The target was the lysozyme inhibitor LprI N-terminal domain-containing protein from Campylobacter.

Target sequence: MKKIILTLSMLLTSTFAVDCDNAFIKAVVSMIDEPAPTRVDENSVITGATCENETLKTTFVINDSEDIKFSKFTKEQVDEFKRMQTEMLKEDFCSSKNPLIDKASWIYNYENGKNFTVINLTKEDCK

Starting nanobody sequence: QWQLVESGGGLVQAGGSLRLSCTASGFTFRIVLMGWYRQTAGNEREWVAWITRSGDTLYADSVKGRFTISRDNAKNTVYLQMNSLKPEDTAVYYCAALVVNPVFLSEEIYWGQGTPVTVSS

A model of the two together, with the target as the first chain:
């Protein structure tokens, strides 16, 4: 009784997960990680990808540009970036019909390696 | 603009062989998987085989041991060698390319126009 209840509870809390041993997931990680660093725009570079803890993780460096000084952002400005960037990622992340990527993290770091913010999404967020 | 160009379909006797090819071009992002699906009238497309860019292969049970998928990365081309063909293999064969956007992690399958294969008794 107690063992069955704990097993069911753990299954219910982990309904969205990525199989990091899946060949498709490994191919995605390699496709992002091998050519890194990859410039995305004037303020961001993809620096790598991994699959860990049932999550596909992509890492970015956020750099200052003429128009935007991310190194000078206040906490409130970082939080606003997180909100706006989450909305943008969600639109495209949720567009996949039958996805294998059910759980993802976007890790944004400053040029010095300190964390700027992390955005986590699962397909549950697409409702 | 992207293209998937298929060739190699036709009519063959049971027990015979065919080789399909598909060349991909014009994709903005790297294709993660290429492969083949097939479809008979009134049914959904059935997965046949996938191949990764690194050459890892996966097959549907119904074709294992008879079909071989391979690729030439320099040409962005995949091949399906179909041996020991059966009447049940009669279908329209579709090249498929799976693309993932590395910024958004969105997944999309792109389809060729299809190449008919008929296996007669």
């Amino acid at each position: 009784m107690k063992k069955i209840i704990l097993t069911l509870s753990m299954l219910l809390t982990s309904t969205f997960a990525v199989d990091c041993d899946n060949a498709f997931i490994k191919a995605v990680v390699s496709m992002i990680d091998e050519p890194a660093p990859t410039r995305v725009d004037e303020n961001s570079v993809i620096t790598g990808a991994t699959c860990e803890n049932e999550t596909l993780k992509t890492t970015f460096v956020i750099n200052d540009s003429e128009d935007i000084k991310f190194s000078k952002f206040t906490k409130e400005q970082v939080d606003e970036f997180k909100r706006m960037q989450t909305e943008m990622l969600k639109e495209d992340f949720c567009s996949s019909k039958n996805p294998l990527i059910d759980k993802a993290s976007w890790i944004y770091n400053y040029e010095n390696g300190k964390n700027f913010t992390v955005i986590n999404l699962t397909k549950e967020d697409c409702k | 603009q992207w293209q998937l160009v298929e060739s190699g379909g036709g009519l063959v006797q049971a027990g015979g062989s065919l080789r399909l090819s598909c060349t991909a071009s014009g994709f903005t992002f790297r294709i993660v998987l290429m492969g083949w699906y097939r479809q008979t009238a009134g049914n959904e497309r059935e997965w046949v085989a996938w191949i990764t860019r690194s050459g890892d292969t996966l097959y549907a049970d119904s074709v294992k041991g008879r079909f071989t998928i391979s690729r030439d990365n320099a040409k962005n081309t995949v091949y399906l060698q179909m041996n020991s063909l059966k009447p049940e293999d009669t279908a329209v064969y579709y090249c498929a390319a799976l693309v993932v956007n590395p910024v958004f992690l969105s997944e999309e399958i792109y389809w060729g126009q299809g190449t008919p294969v008929t296996v007669s008794s």

All structures and changes in binding were predicted computationally, and none was measured in the laboratory.

## Variant 1: V100G

V100G removed a CDR3 side chain that lay against the target's helical residues F24, V28 and M31 (numbering is sequential along each chain). Predicted binding was greatly reduced, and no reliable complex emerged. Glycine probably left this hydrophobic patch uncovered and made the loop more flexible.

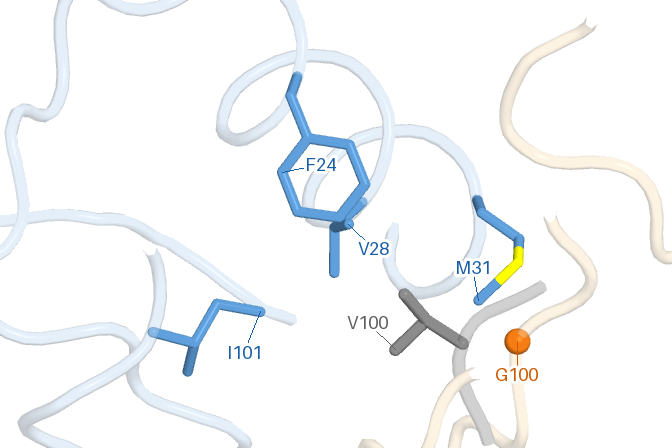
V100G, with the old side chain in gray, the new residue in orange and target F24, V28, M31 and I101 in blue. Dashes in these pictures mark polar contacts in a single prediction; the text follows the consensus of the predictions, so the two can differ.

## Variant 2: V103F

V103F enlarged a CDR3 residue that touched target V40 and formed a backbone hydrogen bond with target W106. Computed binding went down sharply. The nanobody could not be placed with confidence, perhaps because the ring was too bulky to let the backbone approach the target strand.

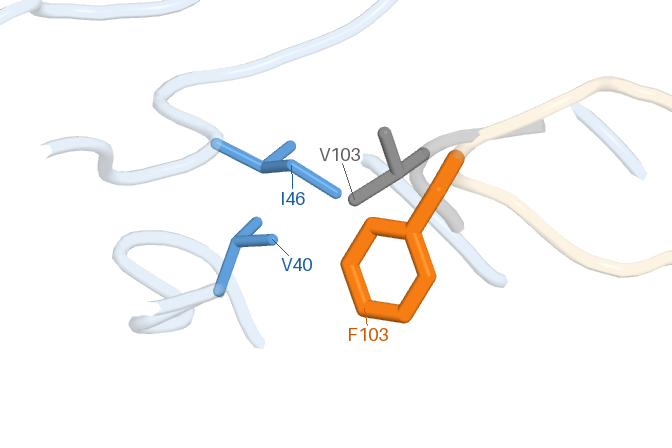
V103F beside target V40 and I46.

## Variant 3: V32L

In CDR1, V32L lengthened a side chain nestled among target F24, A27, V28 and M31. The result was a large reduction in predicted binding, with no dependable bound structure. Since both residues are hydrophobic, a lack of room against the helix was the likely cause.

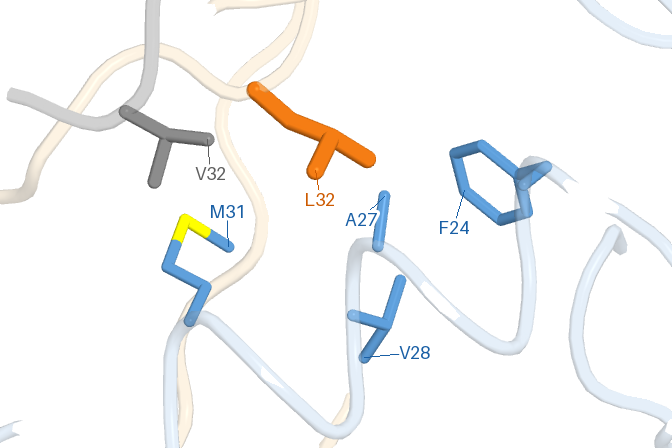
V32L among target F24, A27, V28 and M31.

## Variant 4: F29S/L58E

F29S/L58E replaced one residue in CDR1 and one in CDR2, neither in consistent contact with the target. Predicted binding was improved, and both replacements were carried forward in the best design so far. Binder S29 grazed target M31, and E58 rested on target T15. Elsewhere, binder R53 and F104 reached target M31 and M88, respectively, and binder E108 formed a salt bridge with target K3. The loops may have settled more favorably, but neither replacement could be credited alone.

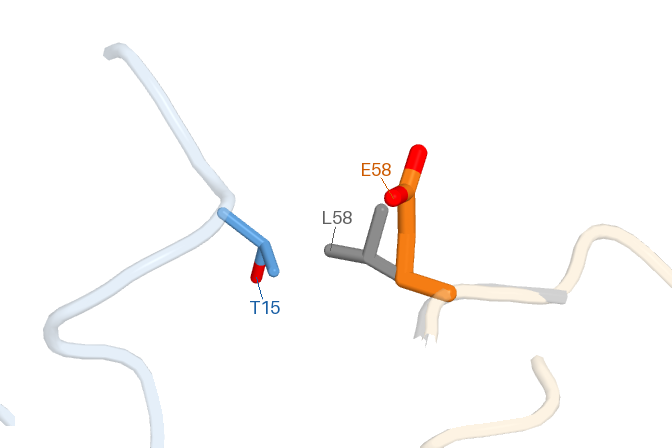
L58E near target T15, with the previous binder superimposed on the new pose.

## Variant 5: Y110H

Y110H put a smaller ring in place of a CDR3 tyrosine that touched target M1. Predicted binding was essentially unchanged, and the tyrosine was kept. The histidine made no lasting contact, binder W2 and L4 left target M1, and the salt bridge to target K3 disappeared. These contacts with the target's N-terminus therefore seemed to contribute little.

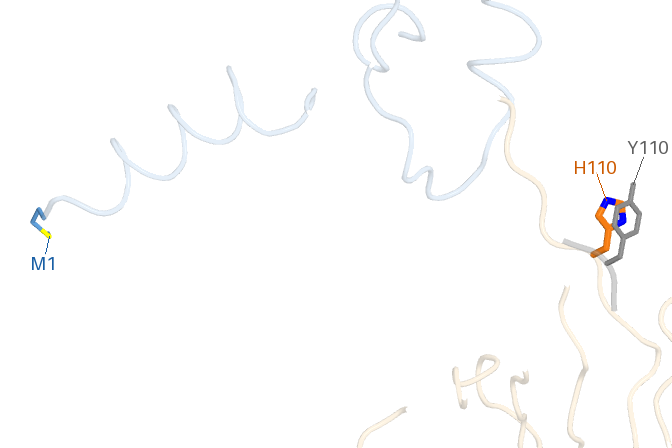
Y110H beside target M1.

## Variant 6: L98P

L98P introduced proline where a CDR3 leucine met target L8 and F24. Computed binding went down. Proline still touched target F24, as binder E107 now did, but the nanobody shifted and lost contacts, including that of its T52 with target A23. Proline restricts the backbone and lacks an amide hydrogen, so it may have distorted the base of the loop.

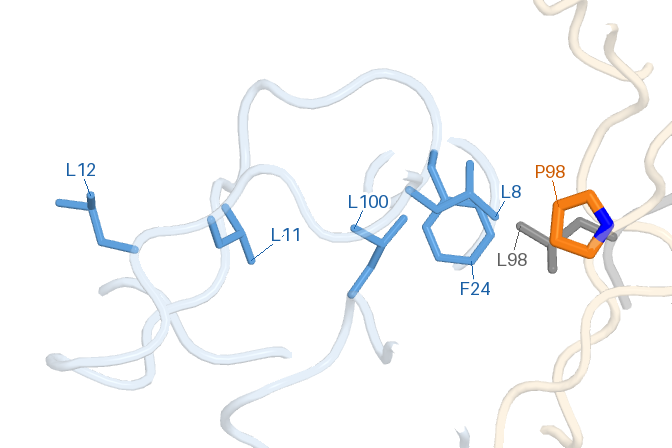
L98P with target L8, L11, L12, F24 and L100.

## Variant 7: L33H/D56S

L33H/D56S changed a CDR1 leucine lying on target F24 and a CDR2 aspartate that brushed target A23. Predicted binding was strongly reduced. Histidine remained on target F24, but serine made no stable contact, the nanobody moved, and its T52 left target A23. A polar ring may have fitted poorly against the phenylalanine, although loss of the aspartate could also have contributed.

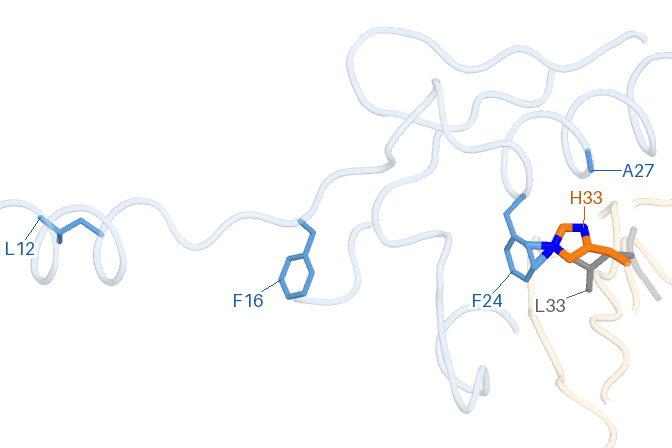
L33H with target L12, F16, F24 and A27.

## Variant 8: E107I

E107I replaced a CDR3 glutamate that contacted target L8, L100 and I101 and hydrogen-bonded to the backbone of the latter two. Computed binding fell steeply, and no trustworthy pose was obtained. An isoleucine side chain cannot accept hydrogen bonds, so an anchor to this target loop was probably lost.

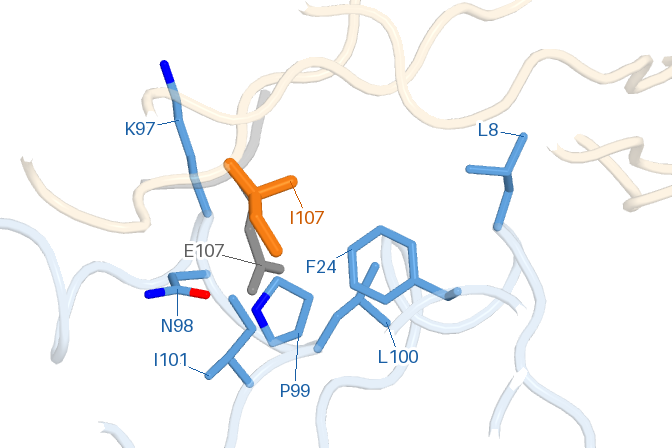
E107I with target L8, F24 and the stretch from K97 to I101.

## Variant 9: S29V

S29V placed valine at the CDR1 position where serine skimmed target M31. This reduced predicted binding. Valine found no regular partner, binder R30 took over from R53 on target M31, and binder L4 and Y110 left target M1. As phenylalanine had also appeared here in a lower-ranked design, the position may prefer a small polar residue, though the contacts offered no clear explanation.

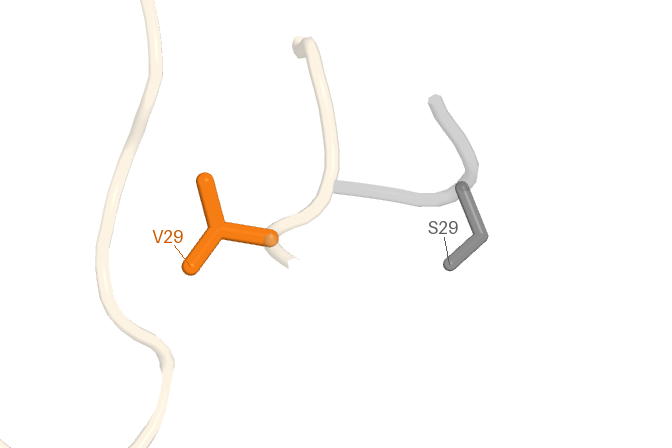
S29V, with the previous binder superimposed on the new pose and no target residue near enough to show.

## Variant 10: L105M

L105M exchanged a CDR3 leucine seated against target L56, I101 and W106 for a longer, unbranched side chain. Computed binding went down. Methionine kept target L56 and W106 and added I32, F93 and A104, but lost I101. Its wider reach apparently did not make up for a different shape and greater flexibility.

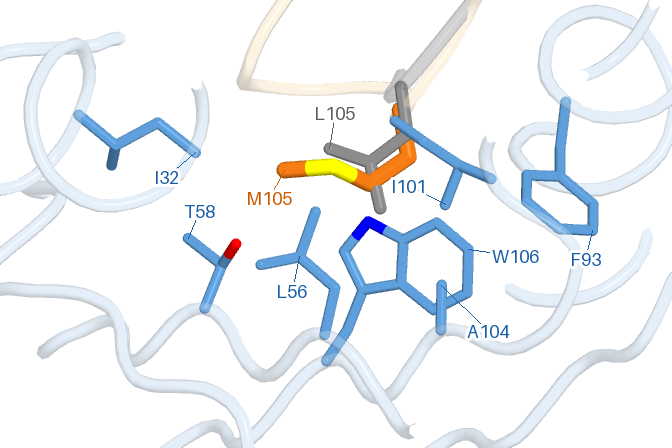
L105M among target I32, L56, F93, I101, A104 and W106.

## Variant 11: L105F

L105F substituted an aromatic ring for the same leucine, between target L56, I101 and W106. Predicted binding was greatly reduced. Phenylalanine touched target I32, L56, A104 and W106, while binder V100 lost contact with target V28. The ring may have been too large to fit without displacing the rest of the loop.

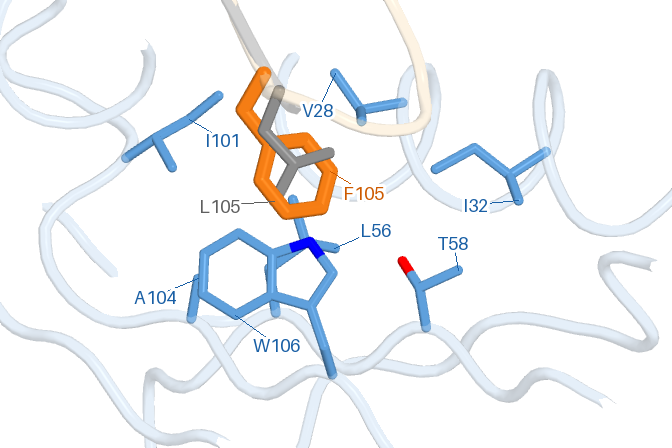
L105F among target V28, I32, L56, I101, A104 and W106.

## Variant 12: L105V

L105V shortened the side chain that reached target L56, I101 and W106. A large drop in computed binding followed, and the complex could not be modelled reliably. Valine was probably too short to fill the pocket. Together with methionine and phenylalanine, it suggested that leucine's shape mattered as well as its hydrophobicity.

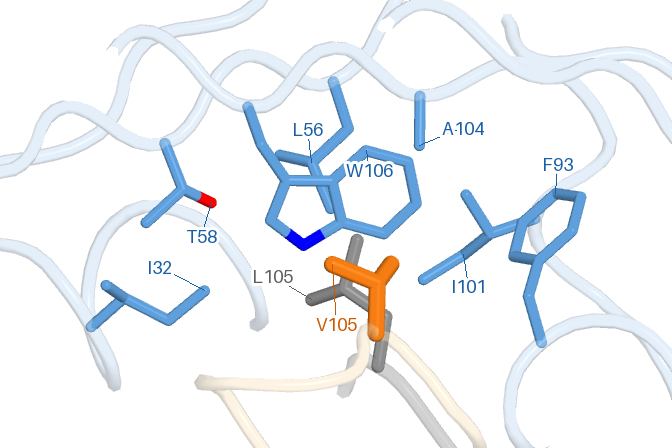
L105V with target I32, L56, F93, I101 and W106.

## Variant 13: D56F/E107V

D56F/E107V removed two acidic binder residues, one lightly touching target A23 and the other hydrogen-bonded to the backbone of target L100 and I101. Computed binding went far down. Phenylalanine lay on target A23, which binder T52 no longer touched, and valine met only target N98. The missing hydrogen bonds were a plausible cause, as with E107I, but the two effects were not separated.

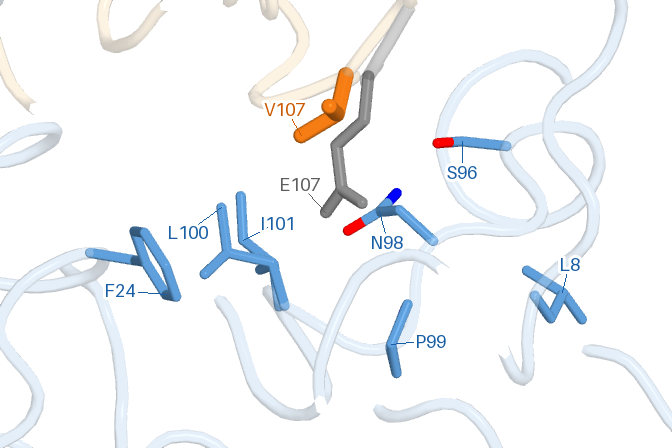
E107V with target S96, N98, P99, L100 and I101.

## Variant 14: D56G

D56G removed the CDR2 side chain at the edge of target A23. Predicted binding was reduced. Glycine had no persistent contact, binder R53 left target M31, and the salt bridge to target K3 was lost. Despite its marginal contact, the aspartate may have helped hold CDR2 in shape.

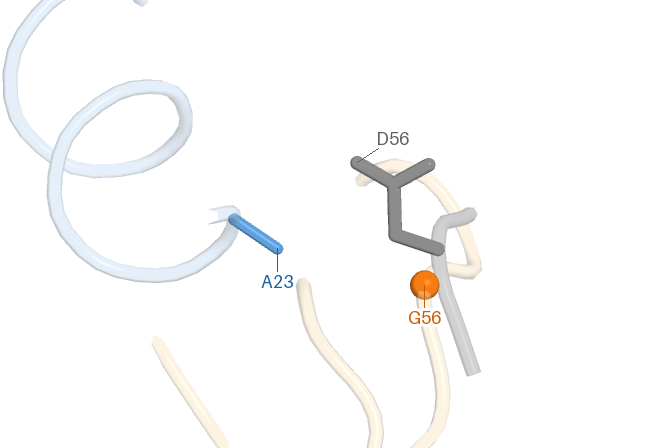
D56G beside target A23.

## Variant 15: L33A

L33A trimmed the CDR1 leucine on target F24 to a methyl group. Computed binding went up, making this the best design so far. Alanine still touched target F24, and binder W50 now joined it, while binder V32 lost that contact and W2 and L4 left target M1. The smaller residue probably made room for the tryptophan to meet the target's ring, which histidine would have been too bulky to allow.

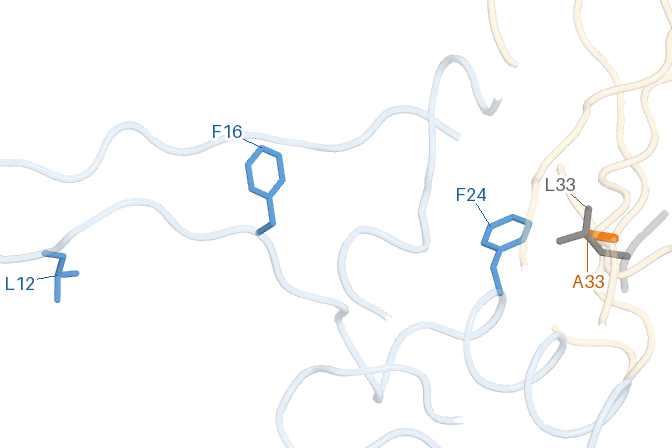
L33A with target L12, F16 and F24.

## Variant 16: S54L

S54L, made on the design carrying L33A, replaced a CDR2 serine that had no consistent target partner. Predicted binding was improved, and the replacement was kept. Leucine lay across target K26, A27 and S30, and binder L105 regained contact with target I101. The longer nonpolar side chain likely extended the interface along the helix, where even lysine offers a hydrocarbon stem for packing.

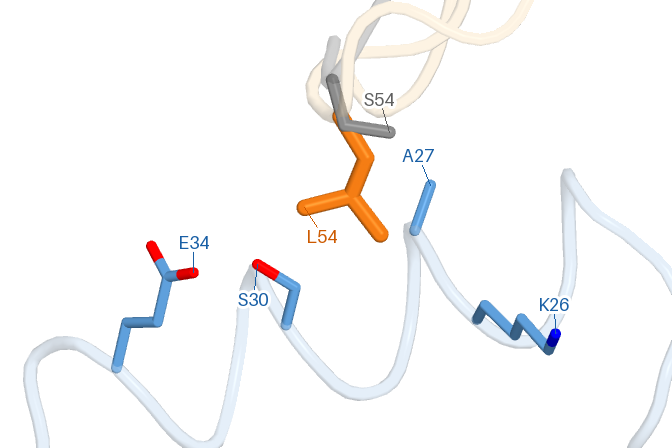
S54L with target K26, A27, S30 and E34.

## Variant 17: I109K

I109K introduced a positive charge at a CDR3 position that did not stably engage the target. Computed binding stayed about level, and the replacement was not adopted. Lysine also made no lasting contact, which probably explained the tolerance.

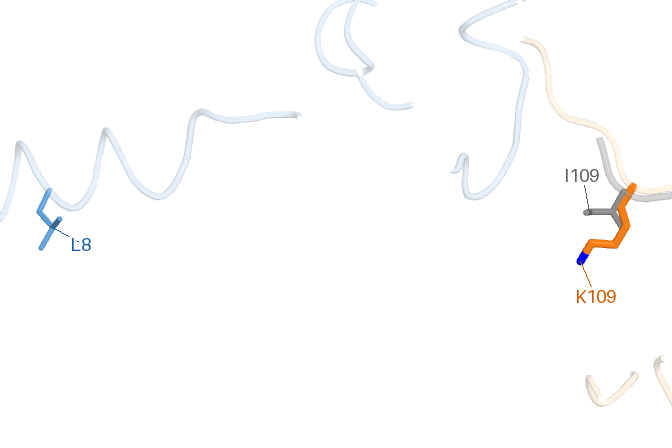
I109K near target L8.

## The final design and the target's preferences

The best design overall was variant 16, which carried F29S/L33A/S54L/L58E. Its interface was confidently modelled, and its predicted binding was greatly improved over the start.

Final sequence: QWQLVESGGGLVQAGGSLRLSCTASGFTSRIVAMGWYRQTAGNEREWVAWITRLGDTEYADSVKGRFTISRDNAKNTVYLQMNSLKPEDTAVYYCAALVVNPVFLSEEIYWGQGTPVTVSS

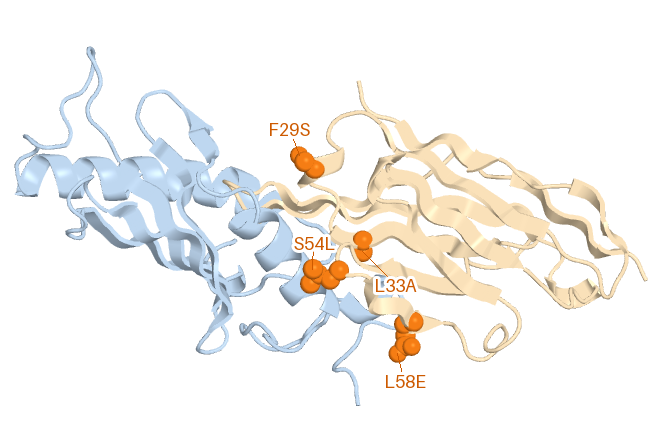
The final complex, with the target in pale blue, the binder in pale orange and the side chains that differ from the start as orange spheres.

The predictions favored closely fitted nonpolar side chains along the target helix from A23 to M31. On the binder, these were valines at 32 and 100, leucines at 54 and 98, and a small alanine at 33 that accompanied W50 on target F24. CDR3 carried the rest of the interface: V103 lay against target V40 and bonded through its backbone to target W106, F104 covered target M88, L89 and D92, and L105 occupied the pocket at target L56, I101 and W106. At binder position 107, the predictions favored glutamate, which hydrogen-bonded to the backbone of target L100 and I101.

At the binder's periphery, serine at 29 and aspartate at 56 were preferred, while E58 was never assessed alone. Contacts with the target's N-terminal segment appeared dispensable. The predictions argued against extra bulk at binder positions 32 and 103, glycine at 56 or 100, proline at 98, a longer, larger or shorter residue at 105, and a hydrophobic residue at 107.